Target, a bacterial glyoxalase/bleomycin resistance protein/dioxygenase: MIGYITLGSNDIDRAGAFYEQIFKIMDVKKIFTDERSIAWAKDKKSVIFTIIRPYNGEMASVGNGTMVALQASSKQQVDQLYAKSLALGASDEGAPGIRSGGFYCAYIRDLDGNKLNFHFNPNAS

Starting design, a 93-residue minibinder: GPSPAQRLIQAYHRGIDFGMTAALAIDDPQEIKRLIERLIARAEEVKREGTDPYLLEFLLAAARFLISYLEALDLLPPEEIERMKAAVRRLSQ

Computed backbone of the complex, before any changes:
């Protein structure tokens, strides 16, 4: 039901490099890039994940309470995504571990302050 | 109101939003190709007229997004992709 997500960045090249490394781990392809926007998708039916410069010319900001949750393929992938994010300069918002409800989750903020969750549902077959 | 530069940026973003919406709404890559061809044909007309740089920016941004989408996901032959890219590059000069 979600078609695409757009997140703001104040340094599109830096954000692009960050998400390229994250999406390389997740086998998600860069499908568009220019000076203002970079987009990724796994395949034709998947959600499009987009980083943009704000169209109004002002600095990008983060809405309080906003988070994008990315579904990982395994607990090991959650660990990899979390570790890679921190190595690239992301902020720690919650180390990998089991949360209420049994999902294995980690939380970070990207270099522009956008909050992300990486999770694995152990019942996903 | 917005400056001419701000209007170009707004037209660009409307083009990218249109491209993402079309890519998600149209299942058949051949239908996406036909849409790109219509966007290019319209952009040729608009450029010849020389009176609407904002519509031109919208059309070209949408076409660039859709071409890149089809290429990255291997949904059309490379020679078709390159033909469309060449057309957009010529129109962007």
């Amino acid at each position: 039901m979600i078609g695409y997500i757009t997140l703001g960045s104040n340094d599109i090249d830096r954000a692009g490099a960050f998400y390229e490394q994250i999406f390389k781990i997740m086998d998600v392809k860069k499908i568009f890039t220019d000076e203002r926007s970079i987009a990724w998708a796994k395949d034709k039916k998947s959600v499009i994940f987009t980083i943009i410069r704000p169209y109004n010319g002002e600095m990008a900001s983060v809405g309080n309470g906003t988070m994008v949750a990315l579904q990982a393929s395994s607990k090991q992938q959650v660990d990899q995504l979390y570790a890679k994010s921190l190595a690239l300069g992301a902020s720690d918002e919650g180390a990998p571990g089991i949360r209420s409800g049994g999902f294995y989750c980690a939380y970070i903020r990207d270099l522009d302050g956008n909050k992300l969750n990486f999770h694995f549902n152990p019942n996903a077959s | 109101g917005p400056s001419p530069a701000q209007r170009l940026i707004q037209a660009y973003h409307r083009g990218i939003d249109f491209g993402m919406t079309a890519a998600l709404a149209i299942d058949d890559p051949q239908e996406i190709k036909r849409l790109i061809e219509r966007l290019i044909a319209r952009a040729e007309e608009v450029k010849r007229e020389g009176t609407d740089p904002y519509l031109l920016e919208f059309l070209l941004a949408a076409a660039r997004f859709l071409i890149s989408y089809l290429e990255a996901l291997d949904l059309l032959p490379p020679e078709e992709i390159e033909r469309m890219k060449a057309a957009v590059r010529r129109l962007s000069q």

The site is a set of target strands bearing Tyr4, Ile31, Phe32, Ile48 and Ile52, a largely hydrophobic surface bordered by Asp34, Arg36 and the loops around Lys44 and Tyr55. The binder meets it mainly with helices 1 and 3. All structures and binding changes here are computational predictions, not experimental observations.

Each design makes replacements in the running best, initially the starting design, and they are carried forward only if it becomes the new running best. Residues belong to the binder unless identified as the target's.

What does p.Ile26Glu/p.Leu73Ile do?

Result: Predicted affinity stays about the same. Loop residue Ile26 makes a backbone hydrogen bond to target Lys44, whereas Glu26 only grazes target Lys45. In helix 3, Ile73 keeps leucine's contacts with target Ile31 and Asp43 and also reaches target Lys44, so either aliphatic shape seems acceptable.

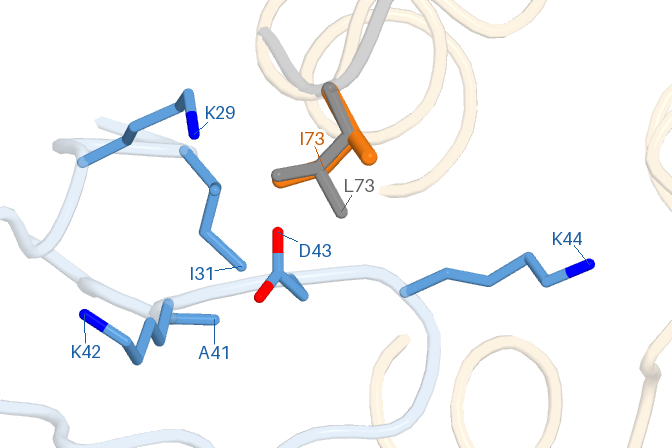
The replacement p.Leu73Ile, with the old side chain gray, the new one orange, and target residues including Ile31, Asp43 and Lys44 blue. Here and below, any dashes link polar atoms that lie close in one sampled model; the text counts only contacts that most of the models share.

How does p.Met20Tyr/p.Tyr69Gln fare?

Result: Computed binding goes down sharply. Met20, in helix 1, lies against target Tyr4 and Ile48; tyrosine gives up the latter for target Thr50. In helix 3, Gln69 loses tyrosine's hydrogen bond to the target Lys44 backbone and most of its contact with target Ile31 and Lys44. Either replacement could be responsible.

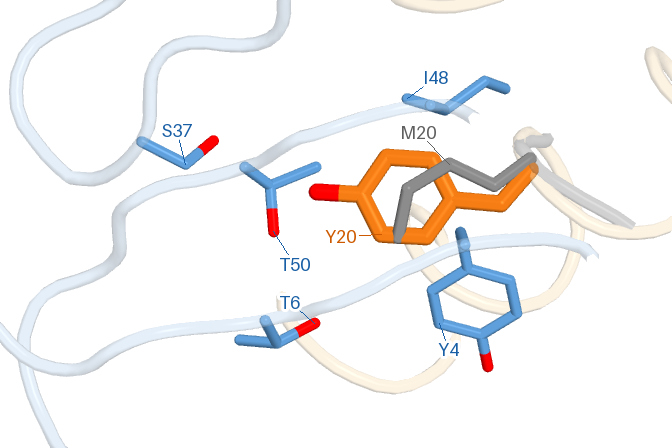
The replacement p.Met20Tyr beside target Tyr4, Ile48 and Thr50.

What follows from p.Glu57Asp/p.Leu73Phe?

Result: This design is predicted to bind more tightly and becomes the running best. Glu57, in helix 3, has no lasting partner, but the shorter aspartate forms a salt bridge with target Arg36. Phe73 retains leucine's contacts and extends to target Lys29 and Lys44, whose long side chains can lie along a ring. Both replacements plausibly help, though their shares cannot be separated.

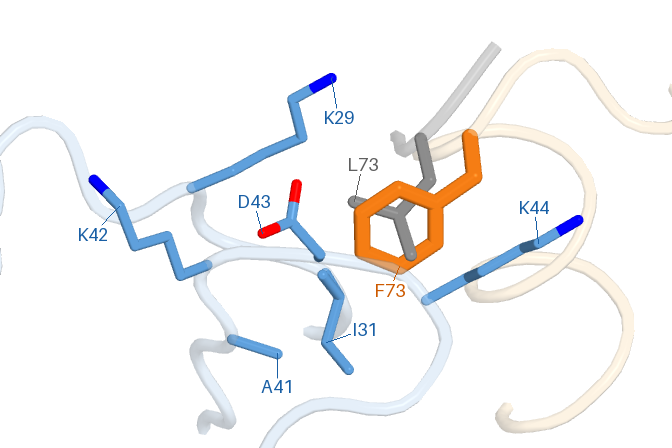
The replacement p.Leu73Phe among target Lys29, Ile31, Asp43 and Lys44.

Where does p.Arg14Trp/p.Ser68Tyr stand?

Result: It scores below the running best. Trp14, in helix 1, keeps arginine's hydrogen bond to target Tyr55 and adds packing there. Tyr68, in helix 3, rests against target Phe32 as serine does. These contacts do not explain the decline.

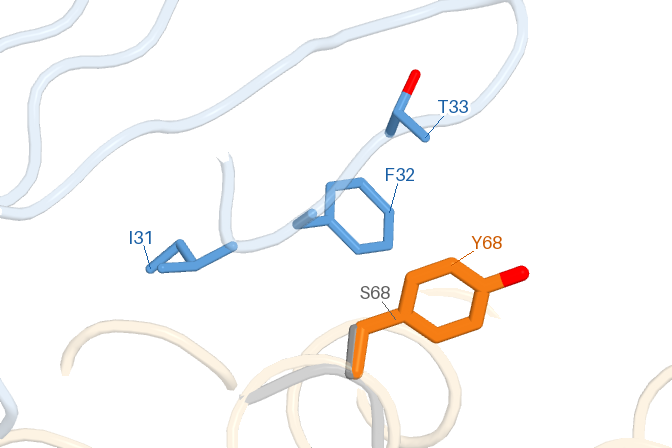
The replacement p.Ser68Tyr near target Ile31, Phe32 and Thr33.

What happens with p.Met20Asp/p.Ser68Thr?

Result: Predicted affinity falls steeply. The binder cannot be placed reliably, so its new contacts are unknown. A likely cost is putting a carboxylate where methionine meets the nonpolar surfaces of target Tyr4 and Ile48, although threonine's extra methyl beside target Phe32 may contribute.

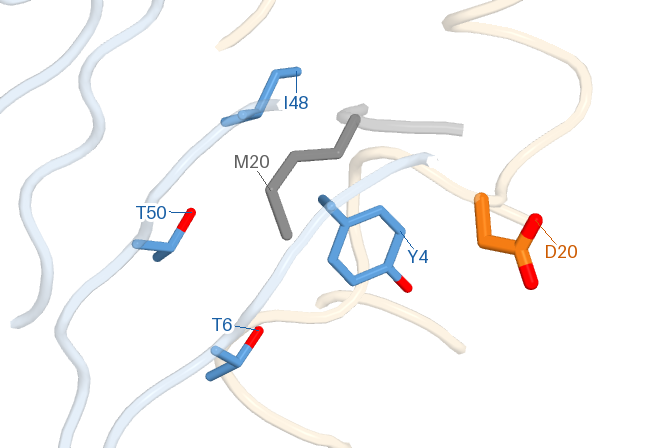
The replacement p.Met20Asp, laid onto the earlier design's pose, with target Tyr4, Ile48 and Thr50.

What is the effect of p.Met20Gln/p.Phe73His?

Result: Computed binding hardly moves. Gln20 preserves methionine's contacts with target Tyr4 and Ile48 and hydrogen bonds to target Thr50, suggesting that a flexible, uncharged chain of similar length fits. His73 loses phenylalanine's contacts with target Lys29 and Ile31 but hydrogen bonds to the target Lys44 backbone. Gains and losses may cancel.

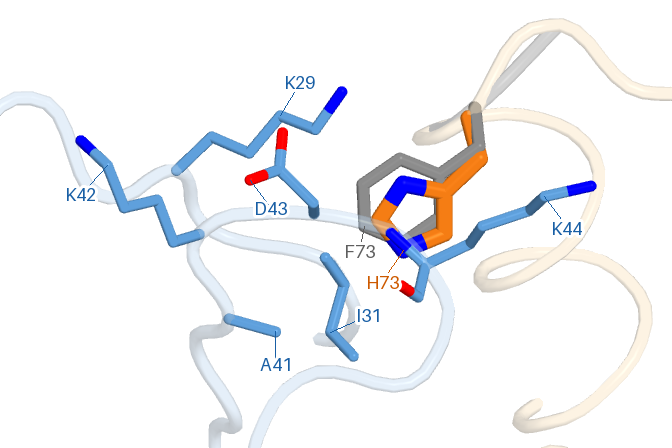
The replacement p.Phe73His with target Lys29, Ile31, Asp43 and Lys44.

How does p.Thr21Ser/p.Arg64Lys compare?

Result: It scores above the running best, and both replacements are carried forward. Position 21, in helix 1, only brushes target Tyr4 with either side chain. In helix 3, Lys64 lacks arginine's salt bridge to target Asp34 in this model and remains near the positive target Arg36. The contacts leave the gain unexplained.

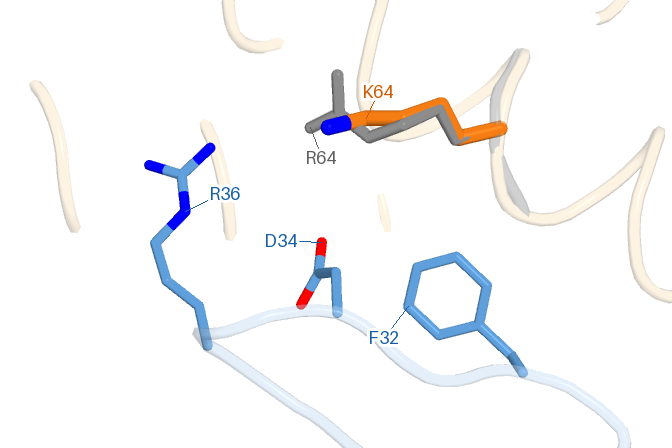
The replacement p.Arg64Lys near target Phe32, Asp34 and Arg36.

What comes of p.Met20Phe/p.Asp57His/p.Leu75Phe?

Result: The design is predicted to bind much more weakly. His57 loses aspartate's salt bridge with target Arg36. Phe20 keeps methionine's partners and adds target Thr50, while loop residue Phe75 meets target Lys44 as leucine does. Elsewhere, Tyr12 loses its hydrogen bond to target Ser37. The missing polar bonds, or a rigid ring at position 20, may account for the drop.

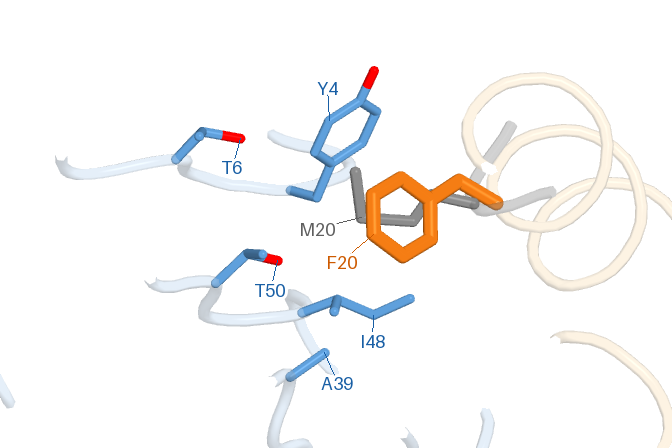
The replacement p.Met20Phe beside target Tyr4, Ile48 and Thr50.

What does p.Ile9Phe/p.Asp27Glu change?

Result: It scores about level with the running best. In helix 1, position 9 trades contact with target Tyr55 for target Arg36, Ile52 and Arg53. In the loop, Glu27 loses aspartate's salt bridge to target Lys45. Gln6 and His13 also lose hydrogen bonds to the target backbone, perhaps offsetting the ring's broader packing.

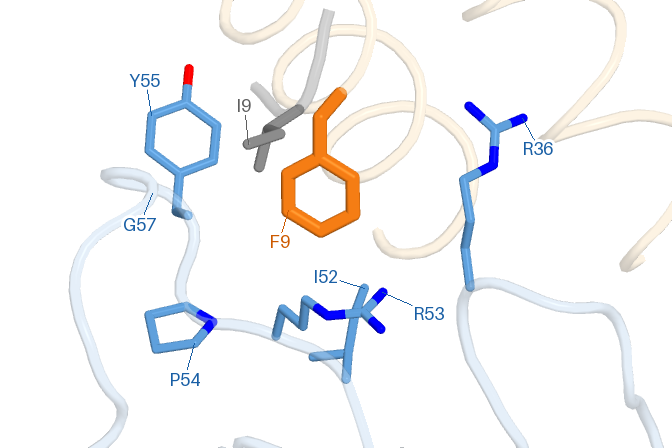
The replacement p.Ile9Phe among target Arg36, Ile52, Arg53 and Tyr55.

What about p.Gln6Arg/p.Arg14Lys?

Result: Predicted affinity is essentially unchanged. Arg6, early in helix 1, keeps glutamine's hydrogen bond to the target Asn56 backbone and adds a salt bridge with target Glu58. Lys14 settles against target Tyr55, which arginine only skims here. These additions may be too exposed to water to count for much.

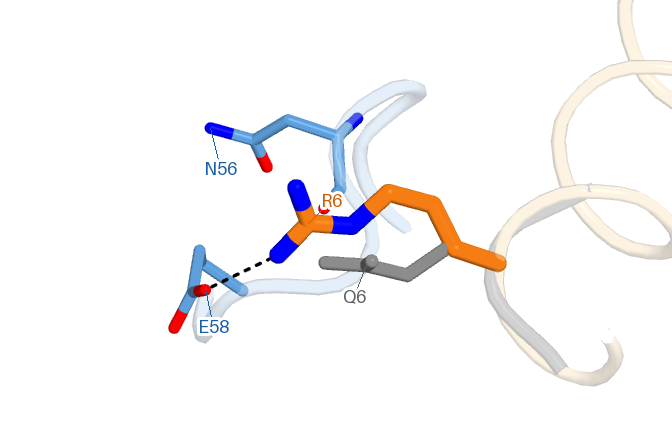
The replacement p.Gln6Arg with target Asn56 and Glu58.

How does p.Met20Ile/p.Ile26Arg/p.Ala72Phe turn out?

Result: It scores far below the running best. No dependable bound arrangement emerges, so only the old contacts offer clues. Ala72, in helix 3, sits against target Ile31 with a backbone hydrogen bond to target Lys29, and phenylalanine may not fit there. Ile20 introduces branching beside target Tyr4 and Ile48, and Arg26 adds positive charge where the loop bonds to target Lys45. Any could contribute.

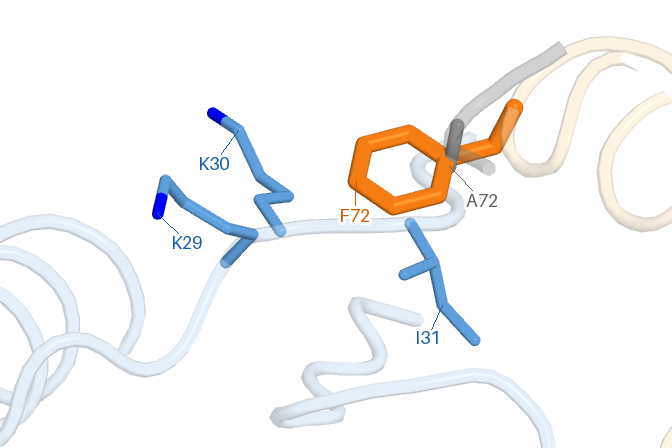
The replacement p.Ala72Phe near target Lys29, Lys30 and Ile31.

What happens with p.Leu24Met/p.Phe65Gln?

Result: Computed binding goes down a long way. Met24, in helix 1, retains leucine's contacts with target Gly3, Lys45 and Ile48. Gln65, in helix 3, still meets target Phe32, but with a polar amide instead of a ring. Lost aromatic packing is a reasonable inference, though the unchanged partners do not settle it.

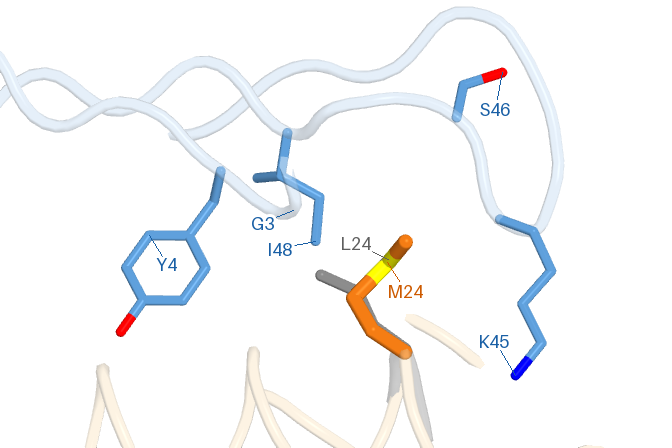
The replacement p.Leu24Met with target Gly3, Lys45 and Ile48.

Where does p.Ile16Val/p.Leu75Ile land?

Result: Predicted affinity falls. Val16, in helix 1, still touches target Phe32, and Ile75 still touches target Lys44. Valine is a carbon smaller and may fill the space less well. Elsewhere, Tyr12 loses contact with target Ile52 and His13 its hydrogen bond to the target Tyr55 backbone, hinting at a shift along the helix.

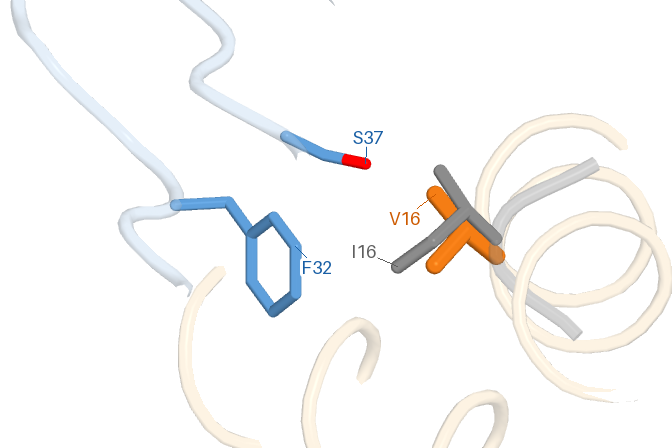
The replacement p.Ile16Val beside target Phe32 and Ser37.

What follows from p.Tyr12Asn/p.His13Phe/p.Met20Leu?

Result: This design is predicted to bind far more weakly. Tyr12, in helix 1, hydrogen bonds to target Asp34 and Ser37 and lies against target Arg36 and Ile52; the short asparagine scarcely reaches target Asp34. Phe13 cannot reproduce histidine's hydrogen bonds to the backbone of target Arg53 and Tyr55. Leu20 keeps methionine's partners, but Asp57 loses its salt bridge. The broken polar network is a probable cause.

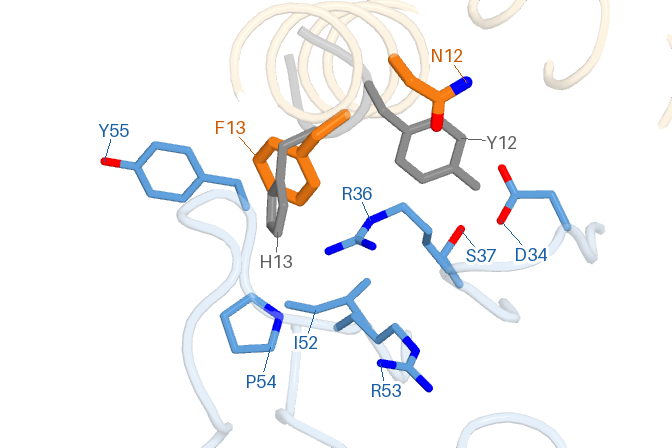
The replacements p.Tyr12Asn/p.His13Phe among target Asp34, Ser37, Ile52, Arg53 and Tyr55.

What is the effect of p.Ala5Glu/p.His13Asn/p.Asp17Asn?

Result: Computed binding goes up, making this the running best. All three positions lie in helix 1, where position 5 has no persistent target contact before or after. Asn13 keeps contact with target Ile52 and Tyr55 and the bond to the target Arg53 backbone, but not the one to target Tyr55. Asn17 exchanges aspartate's hydrogen bond to target Tyr4 for packing, and Ile16 now reaches target Ile52. Removing a charge beside the hydrophobic strands may help, but no replacement is tested alone.

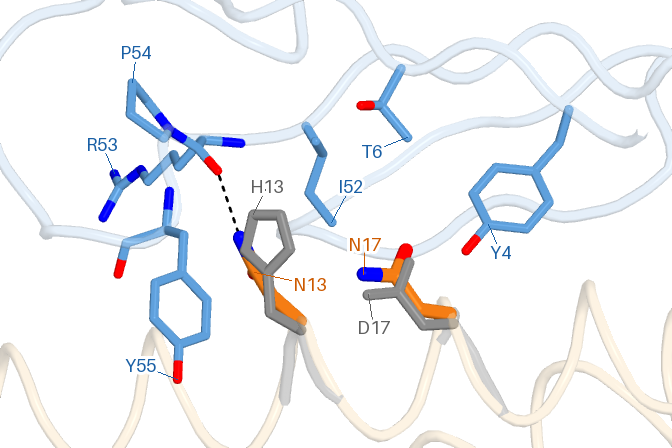
The replacements p.His13Asn/p.Asp17Asn with target Tyr4, Ile52, Arg53 and Tyr55.

How does p.Tyr12Glu/p.Ile26Ala fare?

Result: Predicted affinity falls heavily. Glu12 gains a salt bridge with target Arg36 but forfeits tyrosine's packing and its hydrogen bonds to target Asp34 and Ser37. Ala26 preserves the backbone bond to target Lys45, although Asp27 loses its salt bridge there. A charge pair seems a poor substitute for tyrosine's ring and hydroxyl.

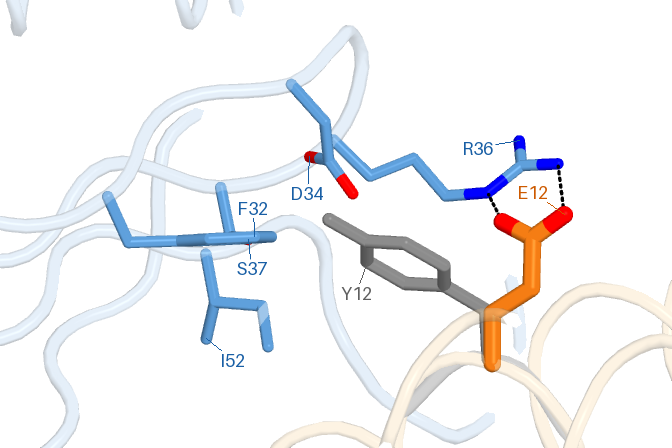
The replacement p.Tyr12Glu near target Asp34, Arg36, Ser37 and Ile52.

What does p.Arg14Lys/p.Lys64Glu do?

Result: Computed binding holds roughly steady. Lys14 stays against target Tyr55 without arginine's hydrogen bond. In the running best, Lys64 does form a salt bridge with target Asp34, while lying close to target Arg36; Glu64 instead faces a like charge in target Asp34. With neighbours of both signs, neither charge appears clearly preferred.

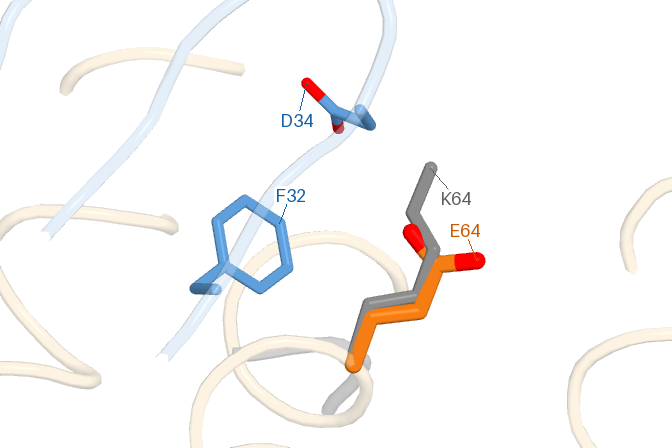
The replacement p.Lys64Glu beside target Phe32 and Asp34.

How does p.Arg14Lys/p.Ala72Ser compare?

Result: It scores about the same as the running best. Lys14 again gives up the hydrogen bond to target Tyr55. Ser72 keeps alanine's contacts and adds a hydrogen bond to the target Ile31 backbone, so a small hydroxyl appears to fit without evident benefit.

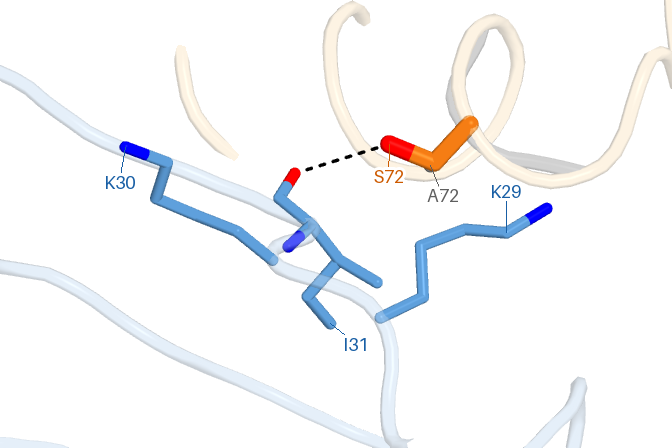
The replacement p.Ala72Ser with target Lys29, Lys30 and Ile31.

Which design comes out best overall?

It is the one carrying p.Ala5Glu/p.His13Asn/p.Asp17Asn/p.Thr21Ser/p.Glu57Asp/p.Arg64Lys/p.Leu73Phe. It is predicted to bind far more tightly than the starting design, and its interface is modelled with confidence.

Its sequence: GPSPEQRLIQAYNRGINFGMSAALAIDDPQEIKRLIERLIARAEEVKREGTDPYLLDFLLAAAKFLISYLEAFDLLPPEEIERMKAAVRRLSQ

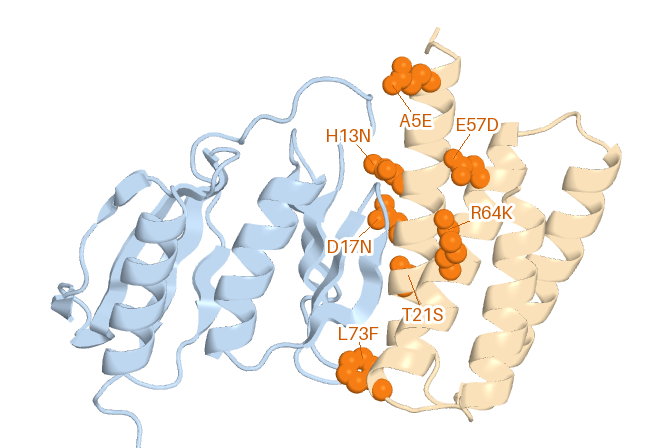
The whole final complex, with the target pale blue, the binder pale orange, and side chains that differ from the start as orange spheres.

What does this target want from a binder?

Because every design combines replacements, preferences at single positions are inferences. The predictions favor hydrophobic cover for the strands: Ile16 and Phe65 against target Phe32, Leu24 against target Ile48, and a flexible, uncharged chain at position 20 over target Tyr4 and Ile48. Methionine serves there and glutamine is tolerated. They also favor Tyr12, whose ring packs while its hydroxyl bonds to target Asp34 and Ser37.

Around this core, the predictions favor a hydrogen-bonding side chain at position 13 for the target Arg53 backbone, neutral Asn17 by target Tyr4, and Asp57 paired with target Arg36. Further along helix 3, they favor a small residue at 72 against target Ile31 and rings at 69 and 73 beside target Lys44. Positions 6, 9 and 64 look more permissive.

The changes to avoid are those found in designs with weaker predicted binding: removing the rings at 12, 65 or 69, shortening Ile16, losing Asp57, adding bulky rings at 14, 68 or 72, or putting aspartate, an aromatic or a branched aliphatic residue at position 20.